Biochemist: The site on this HIT domain-containing protein mixes acidic side chains with exposed hydrophobic ones, largely on loops. How does a binder cover the greasy parts without leaving the charges short of partners?

The target is: MTRAEDCIFCNIIERHAPADIVYEDQHSIAFLDIYPLNPGHTLVVSKKHYATLDQMPPEEVGLLFATVAKVMKGVKEAVGADGINIGQSNGKAASQDVFHVHVHIIPRFSQESPGGDIFPNRKKLGKEEMEKLGRKVKSQVRTRS

The starting 63-residue minibinder is: MTREEAERELKRYPSEEAIRKWYARLKSVYERKGPEMGPYNRNYFRDQVEYAKELLEYLEENR

Computed backbone of the complex, before any changes:
């Protein structure tokens, strides 16, 4: 079993480090982010240490995201958020910062300054390129479980 | 750290011994593995180590 002594989330799960825990069940734990983007920024963390989402069994991914939905409702109500971003990153290229699956629940407020488009540099691709990409992605999804 | 702040935080932990265990464990991991950690993970360990140290220093000074 991969040891997680150098993972702060594993230490929080095992109560070797403190956190402001707001929810816990058999599969997941939720606590406030110590470096929040907005008040109420919450992390929902899988209790088993998986580095990325694609390493988790599909049924455990389902349980994790059921908890995300539940905690999100609580967070939104508690801080009076007008909206919520849900974010989860897999890999260094996606700016993953802790290699233990965690889902951000980020409250948003109508009066905050818009941060601009969170997806800058969006562009169109040609129809032929899109068709080729679509077939390639479809093929890879079908052959993986 | 003020007395009121320390007393509030001490209520979150079962004992001084528990805080010493967290400090020792987190400090050891941080010193051995810190350079290999990503920034968020490393900062979290650092801040928790500093926090535990402040609580323990308060307890020593107010014994």
């Amino acid at each position: 079993m991969t040891r997680a002594e150098d993972c702060i989330f594993c230490n929080i799960i095992e109560r070797h480090a403190p956190a402001d825990i707001v929810y816990e069940d058999q599969h997941s734990i939720a606590f406030l982010d110590i470096y929040p983007l907005n008040p109420g920024h919450t992390l929902v963390v899988s209790k088993k240490h998986y580095a990325t989402l694609d390493q988790m069994p599909p049924e455990e991914v389902g349980l994790l995201f059921a908890t995300v939905a539940k905690v999100m409702k609580g967070v939104k109500e508690a801080v009076g958020a007008d909206g919520i971003n849900i974010g989860q990153s897999n890999g260094k290229a996606a700016s993953q910062d802790v290699f233990h699956v965690h889902v951000h629940i980020i409250p948003r407020f109508s009066q905050e300054s818009p941060g601009g488009d969170i997806f800058p540099n969006r562009k169109k691709l040609g129809k032929e390129e899109m068709e080729k990409l679509g077939r390639k992605v479809k093929s890879q999804v079908r052959t993986r479980s | 750290m003020t007395r009121e702040e320390a007393e509030r935080e001490l209520k979150r932990y079962p004992s001084e011994e528990a805080i010493r265990k967290w400090y020792a464990r987190l400090k050891s991991v941080y010193e051995r593995k810190g350079p290999e950690m990503g920034p968020y993970n490393r900062n979290y360990f650092r801040d928790q180590v500093e926090y535990a140290k402040e609580l323990l220093e308060y307890l020593e000074e107010n014994r």

Structural biologist: The structures and binding outcomes here are all computed, not measured. Each round is compared with the working design, the best so far.

Biochemist: Is histidine in place of the binder's Trp22, with arginine in place of Val29, expected to increase affinity?

Structural biologist: No, a large decrease is expected. On helix 2, Trp22 rests against target His16 and hydrogen-bonds to the target's Arg15 backbone, while Val29 meets target Glu5 and Asp6. The variant has no reliable pose, so its contacts are unknown.

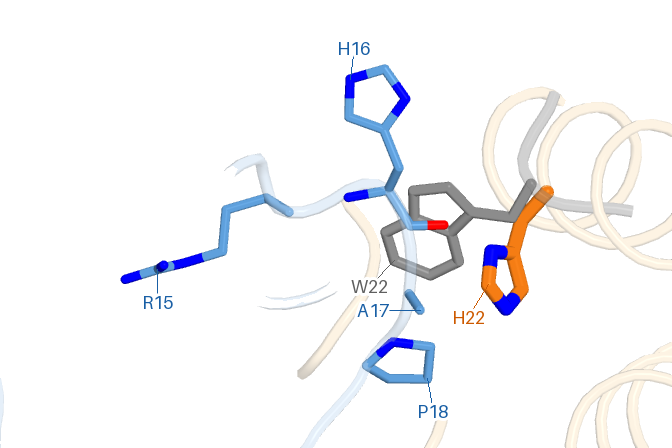
Histidine (orange) in place of Trp22 (gray), with target Arg15, His16, Ala17 and Pro18 in blue. In every panel, a dashed line is a polar contact in that particular model; the discussion ignores those that don't recur across predictions.

Biochemist: How do you rate glutamate in place of Phe45, with proline in place of Asp47?

Structural biologist: Very harmful, most likely, and no dependable pose emerges. Phe45 covers target Asp6, Cys7 and Ile8, and Asp47 hydrogen-bonds to target Tyr35. Glutamate may repel Asp6, and proline may distort helix 3.

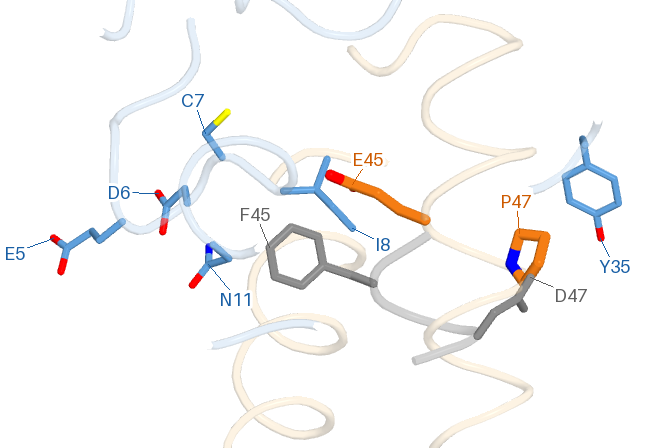
Glutamate and proline in place of Phe45 and Asp47, with target Asp6, Ile8 and Tyr35.

Biochemist: With alanine in place of Leu26, does the binder become less sticky?

Structural biologist: No, it is predicted to become much stickier, and this is now the working design. Leu26, on helix 2, touches target Asn11 and Ala17, whereas alanine makes no lasting contact. However, binder Arg12 gains target Pro18, and binder Gln48 reaches target Ala17 and the His16 backbone. Removing bulk may let these residues settle closer.

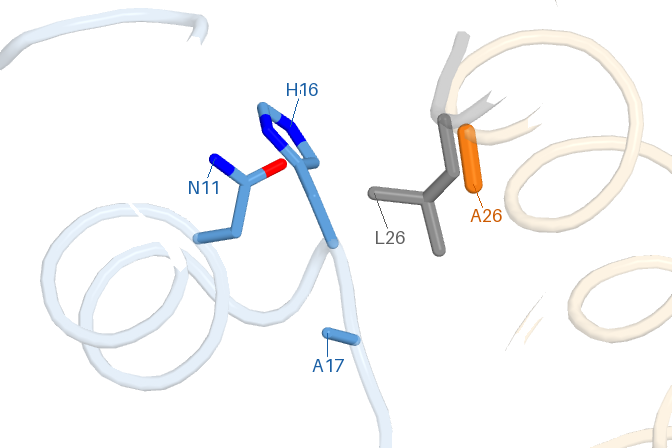
Alanine in place of Leu26, with target Asn11, His16 and Ala17.

Biochemist: Would binding suffer with glycine in place of Ala18, leucine in place of Ile19 and isoleucine in place of Arg25?

Structural biologist: No, predicted binding improves, and all three helix 2 substitutions carry forward. Positions 18 and 19 stay off the interface. Isoleucine gives up arginine's hydrogen bond to target His16 but lies against both that residue and target Glu5. This round alone cannot apportion credit.

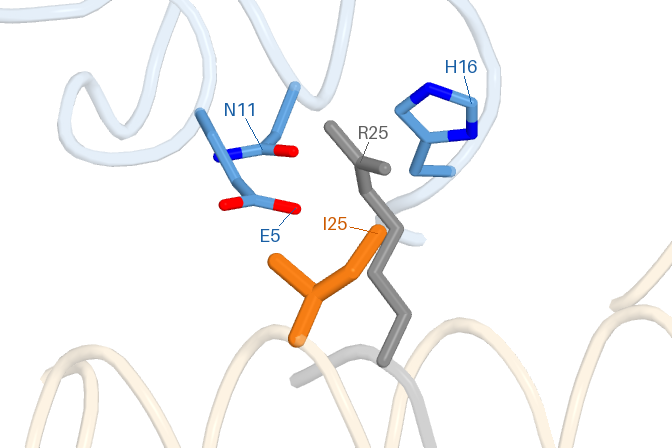
Isoleucine in place of Arg25, with target Glu5, Asn11 and His16.

Biochemist: I only have budget for improvements. Does arginine back in place of Ile25 qualify?

Structural biologist: It doesn't; predicted binding drops. Arginine hydrogen-bonds to target Asn11 and still touches His16, but loses isoleucine's packing against Glu5. Isoleucine stays, and its nonpolar surface may be the better fit here.

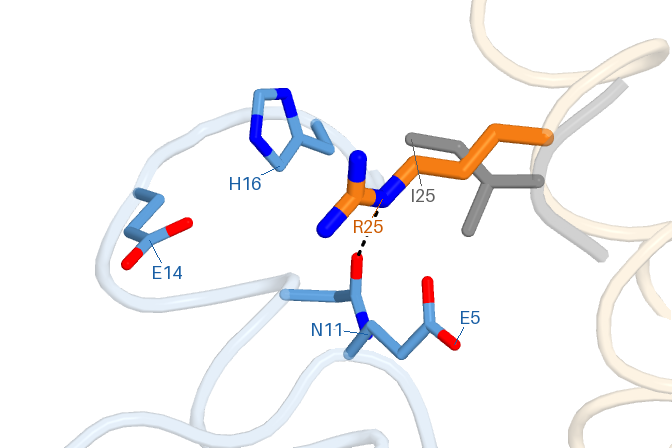
Arginine in place of Ile25, with target Glu5, Asn11 and His16.

Biochemist: Is binding worse or better with leucine in place of Trp22 and tyrosine in place of Val29?

Structural biologist: Far worse in the prediction, with no trustworthy pose. Trp22 spans target Asn11, His16, Ala17 and Pro18. Leucine may cover too little of that surface, or tyrosine may crowd target Asp6.

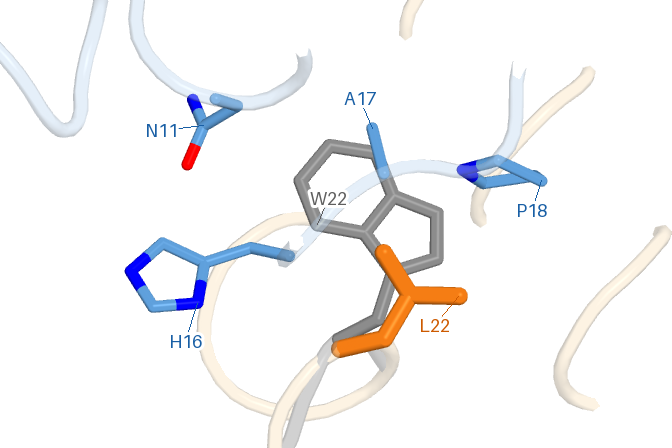
Leucine in place of Trp22, overlaid on the earlier pose, with target Asn11, His16, Ala17 and Pro18.

Biochemist: Should affinity rise with histidine in place of Arg12, aspartate in place of Val29 and glutamate in place of Arg32?

Structural biologist: No, a steep fall is expected, and the binder cannot be placed reliably. Arg12 and Arg32 form salt bridges with target Asp20 and Asp6, respectively. Removing both positive charges while adding acids near Asp6 plausibly trades attraction for repulsion.

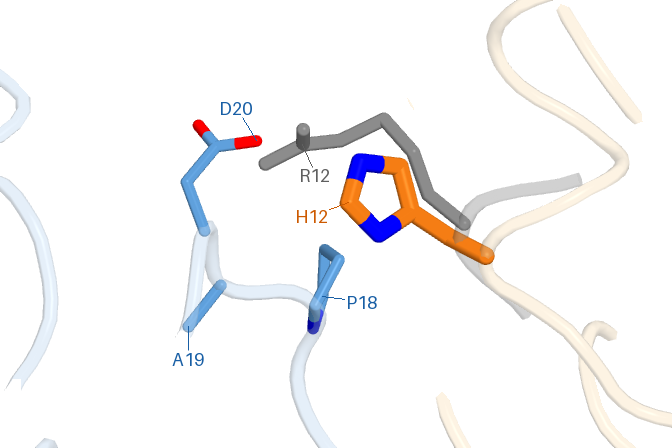
Histidine in place of Arg12, overlaid on the earlier pose, with target Pro18, Ala19 and Asp20.

Biochemist: Rate arginine in place of Ile25 together with tryptophan in place of Phe45.

Structural biologist: Beneficial, most likely, and both enter the working design. Trp45 covers target Cys7 as well as Asp6 and Ile8, the pair phenylalanine touches. Arg25 forms a salt bridge with target Glu5 and hydrogen-bonds to Asn11. Since arginine alone is unfavorable, the credit goes to tryptophan, perhaps for its broader ring.

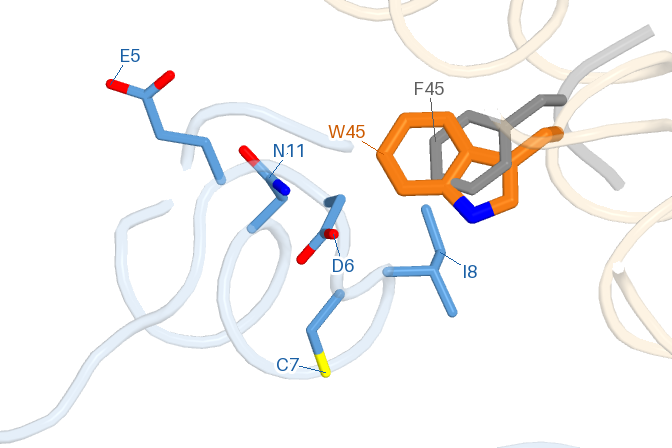
Tryptophan in place of Phe45, with target Asp6, Cys7 and Ile8.

Biochemist: Does the binder lose stickiness with aspartate in place of Tyr13 and histidines in place of Gly38 and Tyr40?

Structural biologist: Yes, it is modelled as far less sticky. Tyr40, on helix 3, hydrogen-bonds to target Asp33 and touches Tyr35, Asp97 and Val98; histidine keeps only Asp97. In the binder's loops, His38 also meets Asp97, while position 13 loses target Pro18. Either loss could contribute.

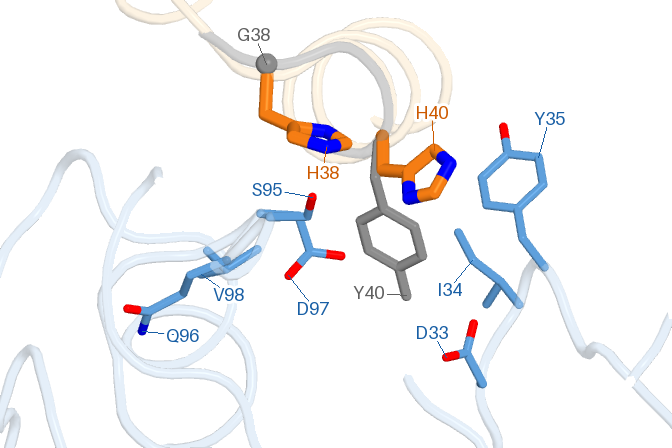
Histidines in place of Tyr40 and Gly38, with target Asp33, Tyr35, Asp97 and Val98.

Biochemist: Would binding suffer with histidine in place of Tyr40, glutamine in place of Tyr44 and tyrosine in place of Trp45?

Structural biologist: Yes, predicted binding suffers badly. His40 again keeps only target Asp97. Gln44 retains tyrosine's partners, target Ile8, Ile34 and Tyr35. Tyr45 hydrogen-bonds to the target backbone at Asp6 and Ile8 but packs against only Ile8. Reduced aromatic coverage across helix 3 is a plausible cause.

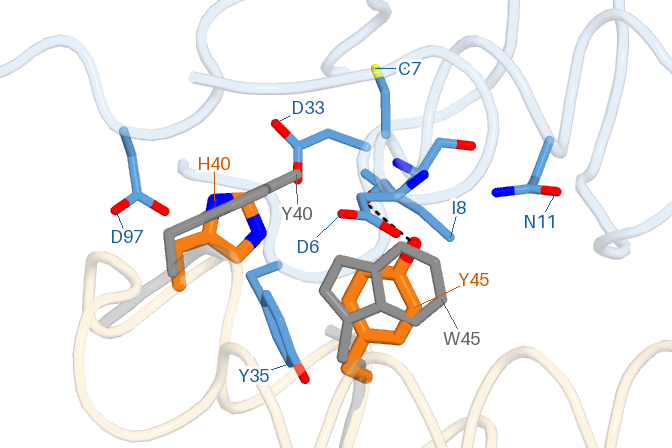
Histidine and tyrosine in place of Tyr40 and Trp45, with target Asp6, Ile8, Asp33 and Asp97.

Biochemist: Does leucine in place of Glu7, with arginine in place of Lys21, earn a place in my budget?

Structural biologist: It doesn't; computed binding is about flat, so neither is kept. These positions, on helices 1 and 2, make no persistent target contact before or after.

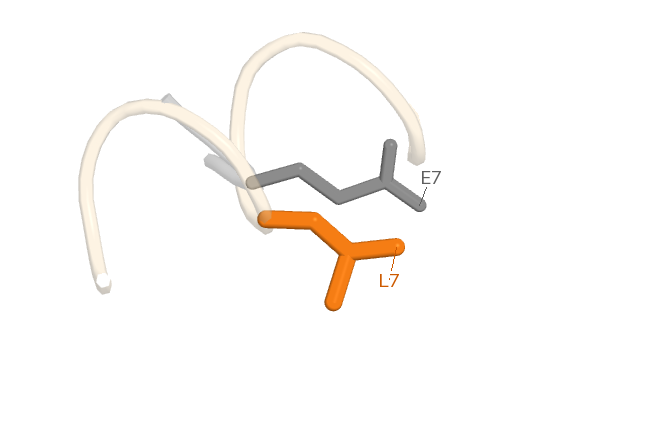
Leucine in place of Glu7, with no target residue close enough to draw.

Biochemist: Is binding worse or better with isoleucine in place of Leu10 and glutamate in place of Met37?

Structural biologist: Much worse, by prediction. Neither original residue holds the target steadily, nor does Ile10, yet the pose moves. Glu37, in a loop, grazes target Asp97, binder Tyr40 loses target Asp33, and binder Trp22 loses target Ile8. Charge repulsion or altered internal packing could be responsible.

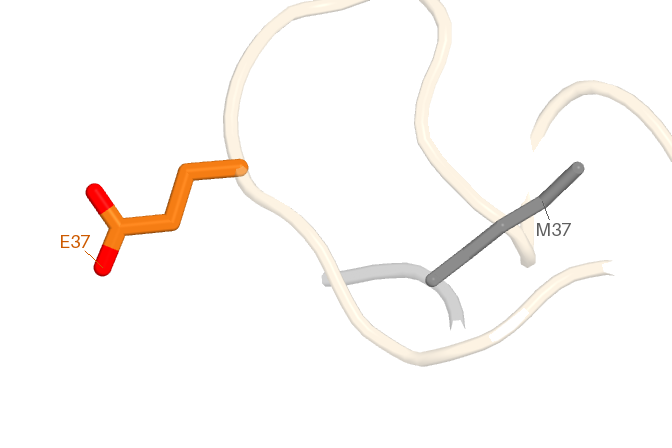
Glutamate in place of Met37, with the old binder overlaid on the new pose and no target residue close enough to draw.

Biochemist: Is leucine in place of Tyr51 expected to increase affinity?

Structural biologist: No, essentially no change is expected, and tyrosine stays. Neither side chain at this helix 3 position consistently reaches the target.

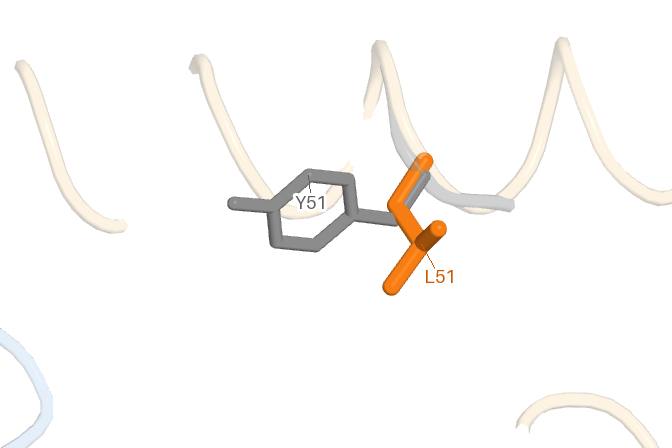
Leucine in place of Tyr51, with no target residue close enough to draw.

Biochemist: How do you rate tyrosines in place of Val29, Asn41 and Trp45?

Structural biologist: Very harmful, most likely. Val29 sits against target Asp6, Asn41 against target Asp97 and Val98, and Trp45 over target Asp6 through Ile8. Rings may overfill the two smaller positions, but without a credible pose that is conjecture.

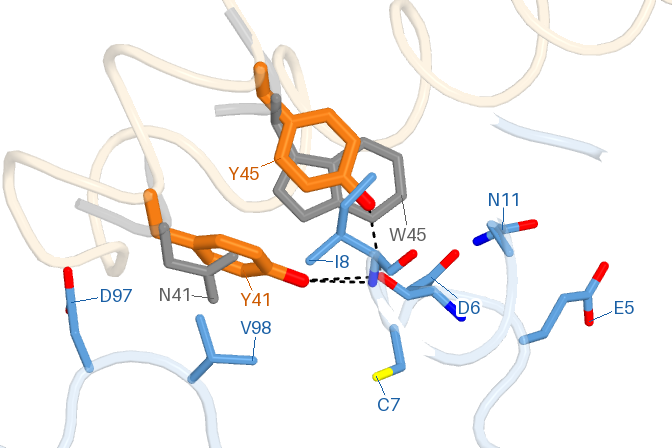
Tyrosines in place of Asn41 and Trp45, with target Asp6, Ile8, Asp97 and Val98.

Biochemist: Is the binder less sticky with histidine in place of Arg12 and arginines in place of Gly38 and Tyr40?

Structural biologist: Yes, less sticky as modelled. His12 keeps target Pro18 but lacks the Asp20 salt bridge, and Arg40 touches only target Asp97. Arg38 reaches target Lys92, Asp97 and the Gln96 backbone, apparently without making up the difference.

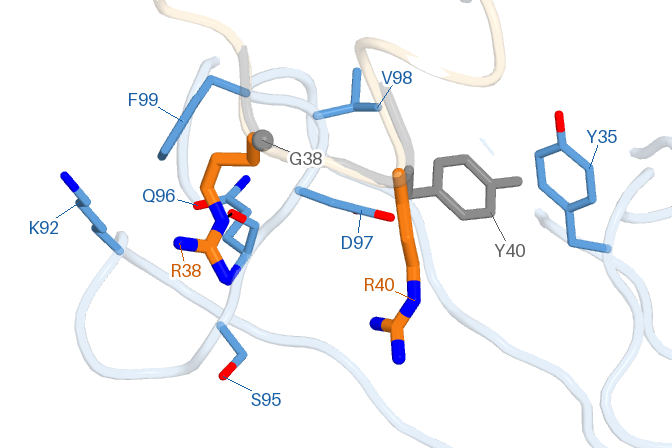
Arginines in place of Tyr40 and Gly38, with target Tyr35, Lys92, Gln96 and Asp97.

Biochemist: Would binding suffer with phenylalanine in place of Arg25 and alanines in place of Val29 and Gly38?

Structural biologist: Yes, a severe loss is predicted, with the pose unresolved. Phenylalanine cannot reproduce arginine's polar bonds to target Glu5 and Asn11, but isoleucine manages without them. Ring bulk, less coverage of target Asp6 or a stiffer binder loop might matter more.

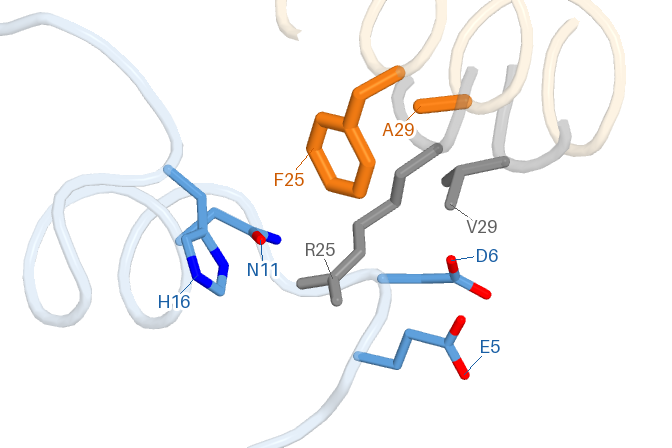
Phenylalanine and alanine in place of Arg25 and Val29, with target Glu5, Asp6, Asn11 and His16.

Biochemist: Does a variant with leucine in place of Tyr13, arginine in place of Asn43 and glutamate in place of Asp47 qualify for my budget?

Structural biologist: It doesn't; expected binding goes down. Arg43 and Glu47 still hydrogen-bond to target Tyr35, but binder positions 12 and 13 both lose target Pro18. Uncovering that proline may be the cost.

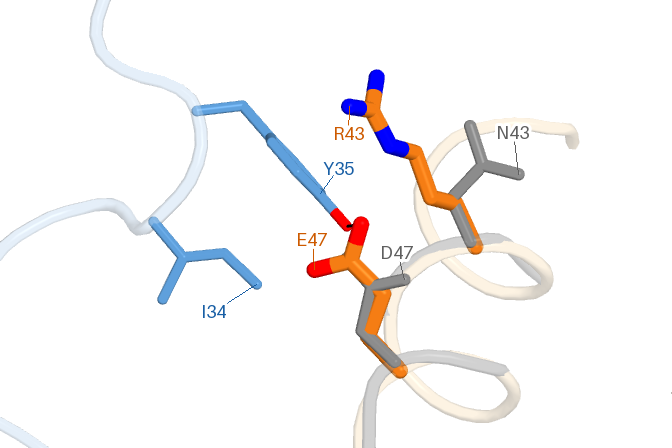
Arginine and glutamate in place of Asn43 and Asp47, with target Ile34 and Tyr35.

Biochemist: Worse or better with valine in place of Arg25, tyrosine in place of Asp47 and glutamate in place of Gln48?

Structural biologist: Worse, as computed. Val25 only brushes target Glu5, Tyr47 exchanges a hydrogen bond to target Tyr35 for contact with Ile34, and Glu48 scarcely reaches target Ile8, which glutamine rests against. Their effects cannot be separated.

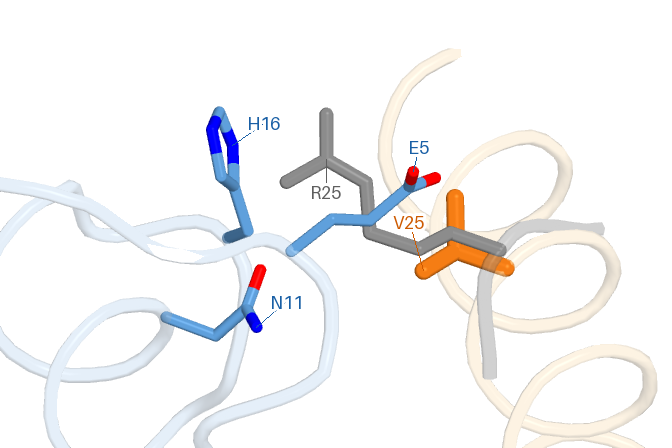
Valine in place of Arg25, with target Glu5, Asn11 and His16.

Biochemist: Is threonine in place of Asn41 expected to increase affinity?

Structural biologist: No, a decrease is expected. Threonine hydrogen-bonds to the target's Asp97 backbone but loses asparagine's packing against Asp97 and Val98. Binder Tyr40 also stops packing against target Asp33 and Val98, suggesting that the branched side chain unsettles its neighbor.

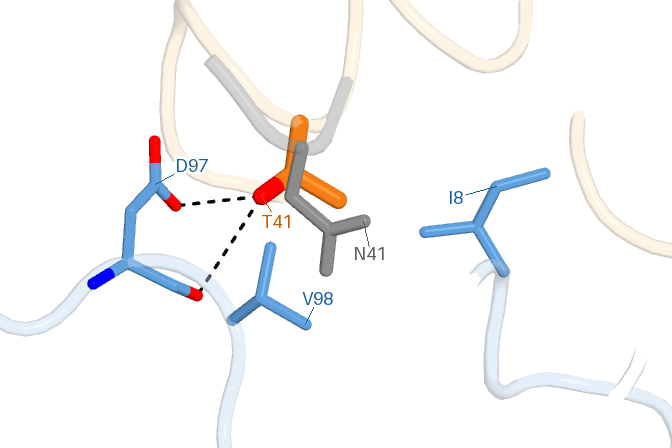
Threonine in place of Asn41, with target Ile8, Asp97 and Val98.

Biochemist: Which design comes out best?

Structural biologist: The one from round eight, predicted to bind far better than the start, with a confidently modelled interface. It carries Gly18, Leu19, Ala26 and Trp45, with Arg25 restored.

Its sequence is: MTREEAERELKRYPSEEGLRKWYARAKSVYERKGPEMGPYNRNYWRDQVEYAKELLEYLEENR

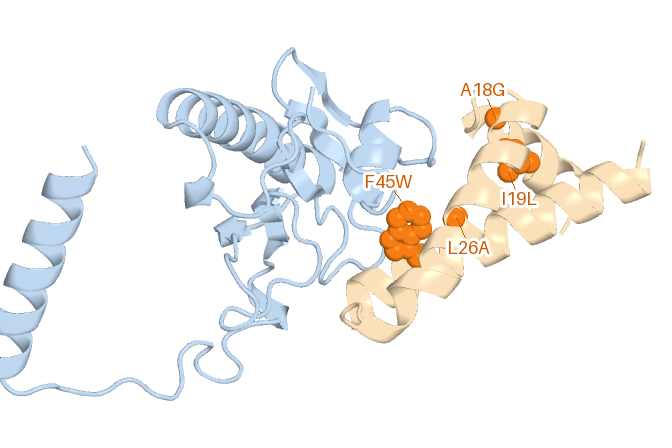
The final complex, with the target pale blue, the binder pale orange and side chains that differ from the start as orange spheres.

Biochemist: So what does this target want from a binder?

Structural biologist: The predictions favor broad aromatic coverage bordered by polar partners. The best-isolated preferences are tryptophan at binder position 45, over target Asp6 through Ile8, alanine over leucine at 26, and asparagine over threonine at 41. Position 25 accommodates arginine, although isoleucine does better in the direct comparison, alongside Phe45.

Combined substitutions give less certain support for keeping Trp22 against target His16, Tyr13 against target Pro18, Tyr44 over target Ile8 and Ile34, and Tyr40 between target Asp33 and Asp97. The same goes for Arg12 paired with target Asp20, a hydrogen-bonding partner for target Tyr35 at 47, and compact valine at 29. The predictions argue against shrinking those aromatics, crowding the small positions, adding acids beside the target's aspartates or putting proline within helix 3.